The target is the purine-binding chemotaxis protein CheW, from Enterocloster.

Target sequence: MQADYERELLGFTGRERNYAVELSYVEEICFDIKISKIPCLPHYFIGMFHYRGAILPVAQLEEQSKDEQKRQVLLVLSCNGYRLGVVIPGDPYVISFEELKRIEHPEQPEFEGVWKVQDILRAGRGLTFLLDVEKTVEAMVIYK

Starting minibinder sequence: MTKEERFEALREEEERTQKALGRVMLELSKHVFGMSPDEVIQAVYDVGAANQKRFDKLFAEIENS

Backbone model:
């Protein structure tokens, strides 16, 4: 119980999987966003977002359909001085400490690509992939 | 080189170019600019568009060889 206190999570549902990030990485949740698309990027990047006088890259875990692109929600993540926007197709939700007490940790397969997974949880809406934000941003910076 | 080897070599160069631009975008996220953020975004767009046009042309040339 006490060991899970620091891991309050923000969950969100994609078409293929449920995901979560530690809430401590979430700087803001933005609605009614307009993303400036940038061509010739890795598949996990869409473009850039003008955020409060700054700019940040925008990524996606799953490619969004044209309908999903019309109603995007953006998670602004902050890690090690970097800011990273992540578009999600629906509203995020908090995964409570009580849900975390009932977590099973099945052996997970390697999650492909730049997105690093810290754990797989059984919480709320089923199996949820807890993303490792720090290692993911590291992988995006170290592109070899 | 065979056509297949040329395709793979070019694919690898494209990937490195894409990742380099992605890295620049992340590095820009660490800064608050005294200049217009939209002008910086336009500059990044212009680089990405030029890169895309270049790689599209190079891939077509291999396909047609």
């Amino acid at each position: 119980m006490q060991a899970d206190y620091e891991r309050e999570l923000l969950g969100f549902t994609g078409r293929e999987r449920n995901y979560a990030v530690e809430l401590s990485y979430v700087e803001e949740i933005c609605f009614d966003i307009k993303i400036s698309k940038i061509p010739c990027l890795p598949h996990y990047f869409i473009g850039m977002f003008h955020y409060r006088g700054a700019i940040l890259p925008v990524a996606q875990l799953e490619e969004q359909s044209k309908d999903e692109q019309k109603r995007q929600v953006l998670l602004v993540l902050s890690c090690n001085g970097y800011r990273l926007g992540v578009v999600i197709p629906g509203d995020p939700y908090v995964i409570s400490f009580e849900e975390l007490k009932r977590i099973e940790h099945p052996e997970q397969p390697e999650f492909e690509g730049v997105w690093k997974v810290q754990d797989i949880l059984r919480a709320g809406r089923g199996l949820t992939f807890l993303l490792d934000v720090e290692k993911t941003v590291e992988a995006m910076v170290i592109y070899k | 080189m065979t056509k297949e080897e040329r395709f793979e070599a070019l694919r690898e160069e494209e990937e490195r170019t894409q990742k380099a631009l992605g890295r620049v975008m992340l590095e820009l996220s660490k800064h608050v600019f005294g200049m217009s953020p939209d002008e910086v975004i336009q500059a990044v767009y212009d680089v990405g568009a030029a890169n895309q046009k270049r790689f599209d042309k190079l891939f077509a040339e291999i396909e047609n060889s």

Every structure and binding effect here is a computational prediction; none is a laboratory measurement.

## Step 1: Position 19

We begin in the binder's first helix, changing Lys19 to His, and predicted affinity is essentially unchanged. The lysine rests against the target's Tyr143. Histidine keeps that contact and adds a hydrogen bond to the backbone of the target's Met140, so an extra hydrogen bond need not bring a gain. The starting sequence remains our working design.

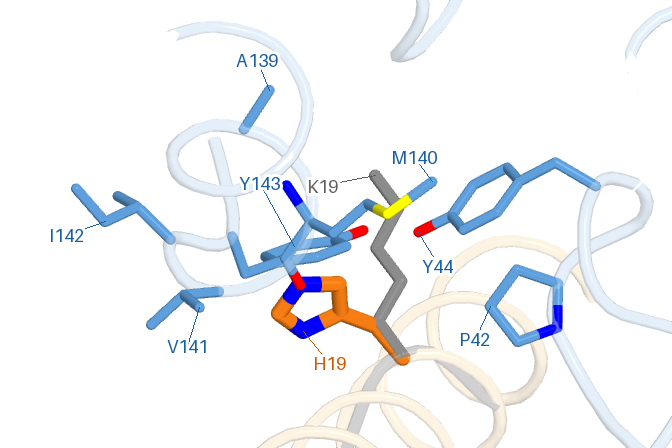
Lys19 to His near the target's Met140 and Tyr143, with the old side chain gray, the new one orange and target residues blue. Only one of the repeated predictions is pictured each time, with dashes for its possible hydrogen bonds; a bond that most other predictions lack is treated as absent in the text.

## Step 2: Position 25

Further along that helix, we change Met25 to Phe. The calculation strongly disfavors it. Methionine lies among the target's Leu41, Gly47, Met48 and Pro57, a largely nonpolar patch, whereas the variant cannot be placed reliably on the target. A plausible reading is that a flexible chain fits where a rigid ring cannot. We keep methionine.

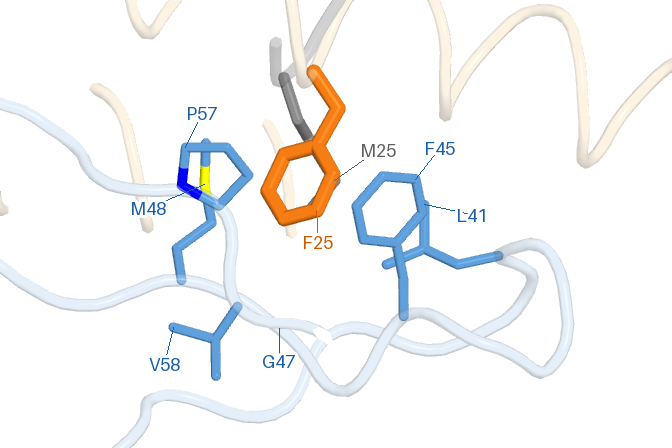
Met25 to Phe, with the target's Leu41, Phe45, Met48 and Pro57.

## Step 3: Positions 27, 30 and 55

Now we combine Glu27 to Asp, Lys30 to Arg and Phe55 to Met. The result is expected to be a much weaker binder. In the working design's first helix, Glu27 hydrogen-bonds to the target's Tyr82, and Lys30 lies against that tyrosine and neighboring Gly81. Phe55, in the second helix, only grazes the target's Cys40. The shorter aspartate might fall short of the tyrosine, but with no dependable model of this complex we cannot assign blame. All three are dropped.

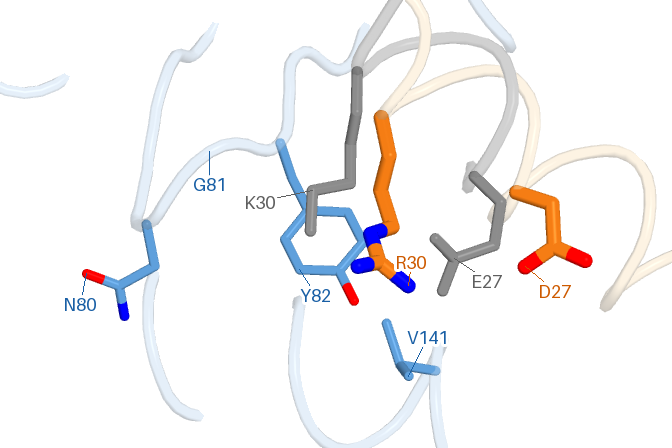
Lys30 to Arg and Glu27 to Asp, with the target's Asn80, Gly81 and Tyr82.

## Step 4: Positions 19 and 40

Here we pair Lys19 to His with Val40 to Met, in the second helix. Together they are expected to enhance affinity. His19 again bonds to the backbone of the target's Met140, the binder's Met40 meets the target's Ile55 as valine does, and the binder's Arg16 picks up the target's Tyr143. Since histidine alone makes no clear difference, methionine seems to matter, by itself or with His19, perhaps because its longer chain fits better against Ile55. Both enter the working design.

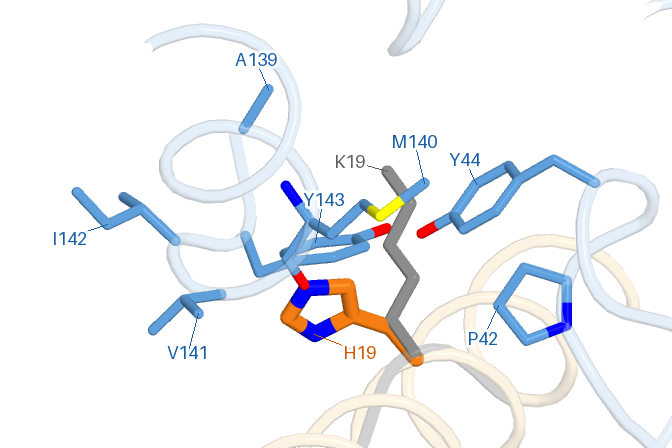
Lys19 to His, with the target's Met140, Ile142 and Tyr143.

## Step 5: Position 27

Next we change Glu27 to Ile, which is far inferior by the score. Glutamate both touches the target's Tyr82 and hydrogen-bonds to it; isoleucine cannot form that bond and hardly reaches the residue. Elsewhere, the binder's His19 trades its bond to the target's Met140 for one to Tyr44, and the binder's Leu26 loses the target's Phe45. Glutamate may therefore help position the whole helix, and it stays.

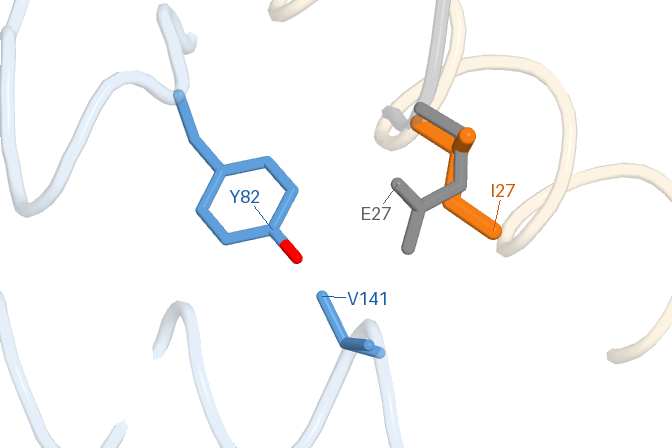
Glu27 to Ile, with the target's Tyr82 and Val141.

## Step 6: Position 33

In the loop between the binder's helices, we change Phe33 to His. The calculation favors it. Neither residue holds a lasting contact with the target in this comparison, although the binder's Pro37 gains one with the target's Ala54. A more polar ring might let the loop settle differently, but the contacts do not really explain the gain. We carry His33 forward.

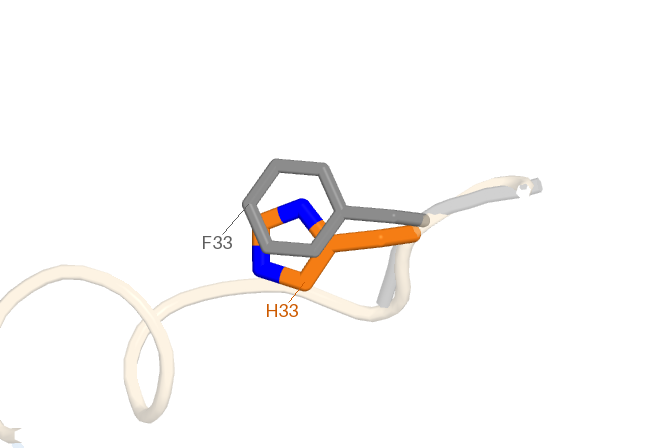
Phe33 to His, with no target residue near enough to be drawn.

## Step 7: Positions 16, 37 and 48

This step brings Arg16 to Met, Pro37 to Ile and Gly48 to Met, a set expected to reduce affinity sharply. Beforehand, Arg16 touches the target's Tyr143, Pro37 meets its His50, Gly53 and Ala54, and Gly48 brushes its Pro39 and Cys40. Afterward, no trustworthy binding arrangement emerges. Added bulk on the second helix could crowd the target, though no replacement is isolated here. We keep none.

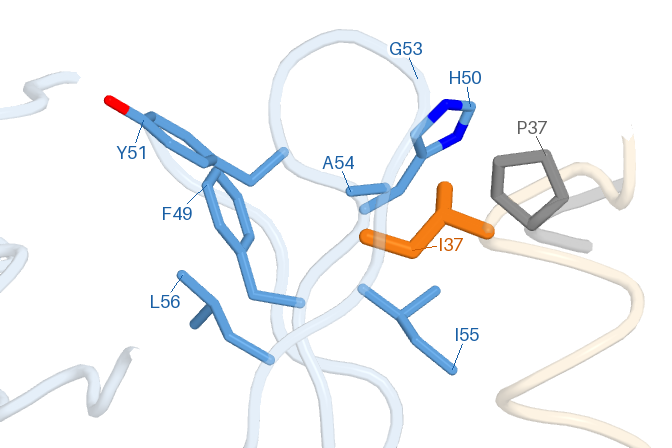
Pro37 to Ile, with the variant laid onto the earlier design's pose beside the target's His50, Gly53 and Ala54.

## Step 8: Positions 16 and 26

In the first helix, we try Arg16 to Ile with Leu26 to Ser. This variant is far inferior by the score. Leucine nestles among the target's Phe45, Pro57, Tyr82 and Met140, while the small, polar serine reaches only its Val141. The binder's Glu27 also lets go of Tyr82, and Ile16 lacks arginine's contact with the target's Tyr143. Vacating a hydrophobic site is a likely cost, but both replacements may contribute. The working design stands.

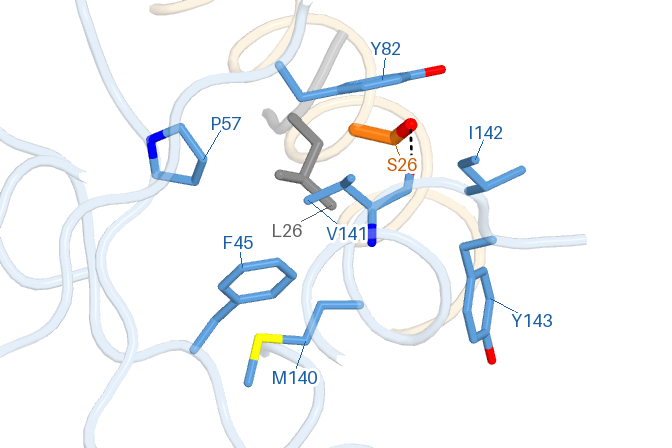
Leu26 to Ser, with the target's Phe45, Pro57, Tyr82, Met140 and Val141.

## Step 9: Positions 37, 41 and 52

Along the second helix, we change Pro37 to Leu, Ile41 to Trp and Gln52 to Ile. The combination is heavily disfavored by the calculation. Pro37 and Ile41 ordinarily cover the target's surface around His50 and Ile55, and Gln52 hydrogen-bonds to the backbone of its Cys40. The variant finds no convincing placement. Tryptophan may be too large for the space, but we cannot separate its effect from the others, and all are set aside.

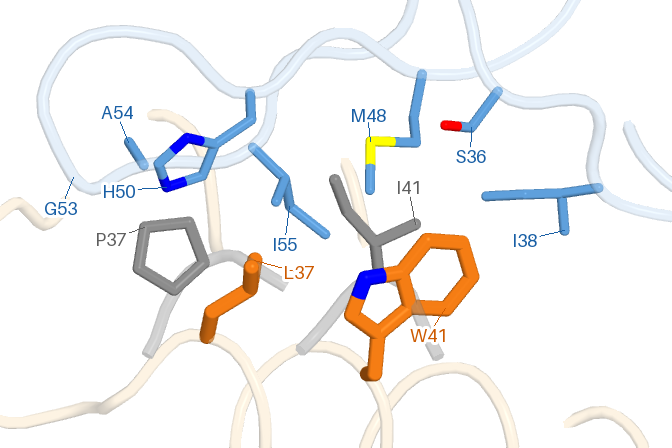
Ile41 to Trp and Pro37 to Leu, with the target's Met48, His50, Gly53 and Ile55.

## Step 10: Positions 23 and 27

Now take Arg23 to Tyr together with Glu27 to Ile, both in the first helix. We expect a much weaker binder from this prediction. Tyrosine keeps arginine's contact with the target's Val141 and adds its Tyr143, which the binder's Arg16 loses. Ile27 does lean on the target's Tyr82 this time, but without a hydrogen bond. Read alongside step 5, this suggests that nonpolar contact is a poor substitute for that bond, though Tyr23 is never tested alone. Neither is retained.

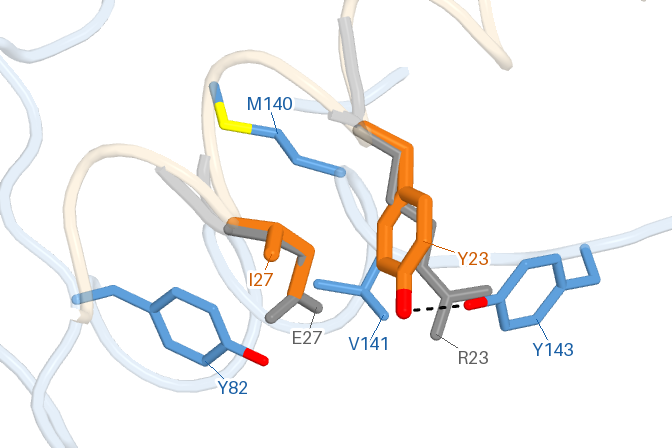
Arg23 to Tyr and Glu27 to Ile, with the target's Tyr82, Val141 and Tyr143.

## Step 11: Positions 18, 32 and 39

We next combine Gln18 to Met, Val32 to Glu and Glu39 to Asp, and the result is superior by the score. In the first helix, Met18 meets the same target residues as glutamine: Cys40, Leu41 and Pro42. Loop position 32 goes from skimming the target's Gly53 and Ala54 to skimming its Arg52, while position 39, in the second helix, still has no stable partner. The binder's Gln52 loses its hydrogen bond to Cys40. Methionine plausibly suits its nonpolar neighbors, but the credit belongs to the set, and all three join the working design.

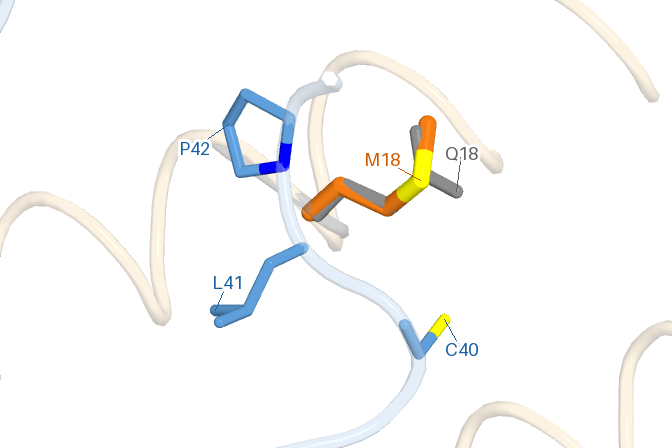
Gln18 to Met, with the target's Cys40, Leu41 and Pro42.

## Step 12: Positions 26 and 28

Back in the first helix, we change Leu26 to Glu and Leu28 to Lys. The pair is expected to reduce affinity greatly. Leu26 normally occupies the site around the target's Phe45 and Pro57, and Leu28 lies against its Ile55. The variant binds in a different arrangement in the model, with Glu26 at the target's Pro39 and Lys28 making no sustained contact. Burying charges against nonpolar surfaces is costly, which may explain the move. Both leucines stay.

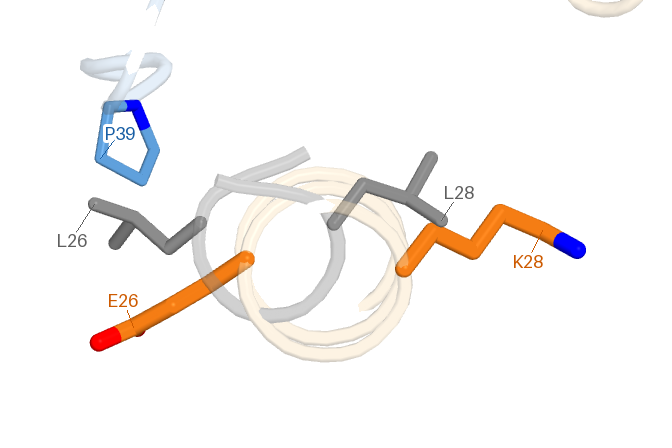
Leu26 to Glu and Leu28 to Lys, with the old binder laid onto the new pose near the target's Pro39.

## Step 13: Position 12

Earlier in the same helix, we change Glu12 to Gln. The calculation has no real preference. Either side chain only brushes the target's Tyr143, so the negative charge seems to matter little at this edge of the interface. The working design keeps glutamate.

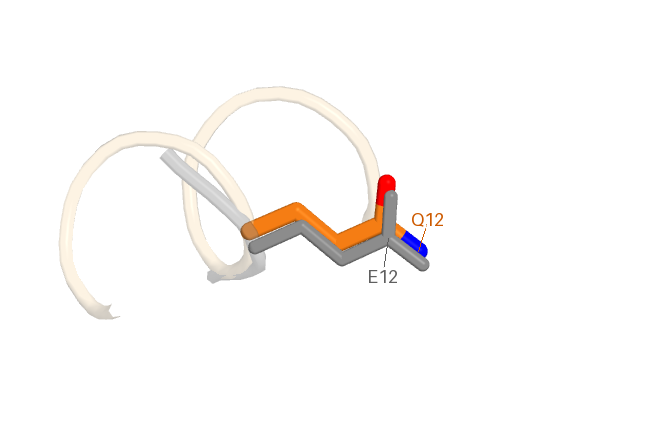
Glu12 to Gln, with no target residue close enough to appear.

## Step 14: Positions 18, 31 and 32

Here we change Met18 to Gln and, in the loop, His31 to Gly and Glu32 to Asn. Expected affinity stays about the same. Glutamine retains the contacts with the target's Cys40, Leu41 and Pro42, position 31 has no regular partner either way, and Asn32 gives up a faint touch on the target's Arg52. This cautions us against crediting step 11 to methionine alone, although the loop replacements could mask a loss. We leave the working design as it is.

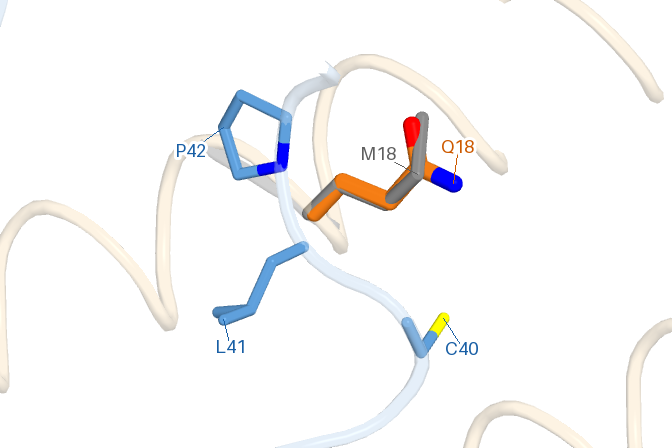
Met18 to Gln, with the target's Cys40, Leu41 and Pro42.

## Step 15: Position 25

Now we change Met25 to Trp, and the variant is expected to be a far weaker binder. Methionine reaches the target's Leu41, Phe45, Gly47, Met48 and Pro57; tryptophan, despite its size, keeps only Leu41 and Met48. Nearby, the binder's Leu21 and Leu26 lose the target's Leu41 and Phe45, respectively. As with phenylalanine, the likely lesson is that a rigid ring fits this site poorly, here disturbing its neighbors too. Methionine remains.

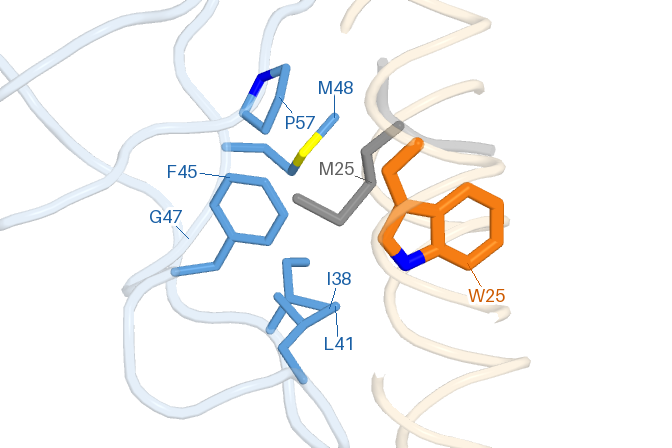
Met25 to Trp, with the target's Leu41, Phe45, Gly47, Met48 and Pro57.

## Step 16: Position 37

At the start of the second helix, we change Pro37 to Ala. The two are about level by the score. Proline touches the target's His50 and Gly53, and alanine its His50 and Ala54. A compact side chain seems sufficient, which is consistent with the large losses in steps 7 and 9, though bulkier residues come with other replacements there. We retain proline.

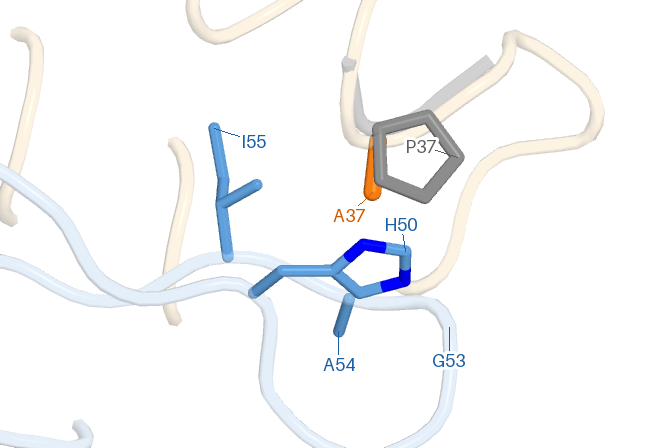
Pro37 to Ala, with the target's His50, Gly53 and Ala54.

## The resulting design

The best design overall is the working design from step 11, which is expected to be a much stronger binder than the start. It carries Gln18 to Met, Lys19 to His, Val32 to Glu, Phe33 to His, Glu39 to Asp and Val40 to Met, and its interface is predicted with confidence.

Final sequence: MTKEERFEALREEEERTMHALGRVMLELSKHEHGMSPDDMIQAVYDVGAANQKRFDKLFAEIENS

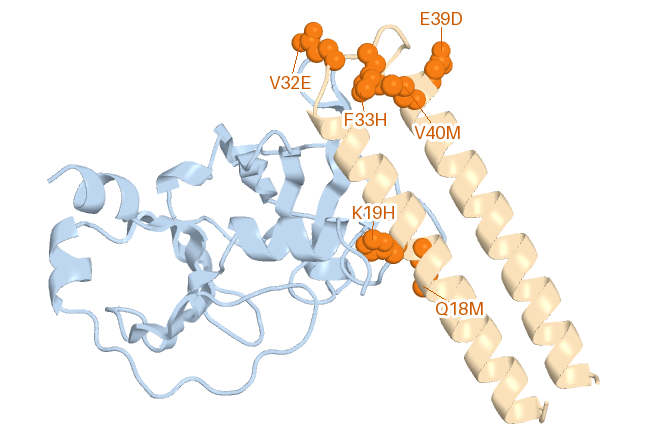
The whole final complex, with the target pale blue, the binder pale orange and side chains that differ from the start as orange spheres.

So what does CheW want from a binder? The predictions favor a closely fitted nonpolar center on the first helix: flexible methionine at position 25, against the target's Leu41, Phe45 and Met48, and leucine at 26, against its Phe45, Pro57, Tyr82 and Met140. Beside these, they favor glutamate at 27, able to hydrogen-bond to the target's Tyr82. The binder's Ser29 also bonds to the target's Arg83, although it is never varied.

Around that center, the favored design covers the target's Ile55 with the hydrophobic Leu28, Met40 and Ile41, and its Ile38 with the untested Val44 and Tyr45. Binder position 37 accepts proline or alanine, positions 12, 18 and 19 appear to allow some choice, and histidine is preferred to phenylalanine at 33 for reasons that remain unclear.

The predictions argue against aromatic rings at binder position 25 and against giving up the hydrogen bond at 27. With less certainty, because the replacements come in groups, they also argue against polar or charged residues at 26, a charge at 28, and extra bulk at 37, 41 and 48.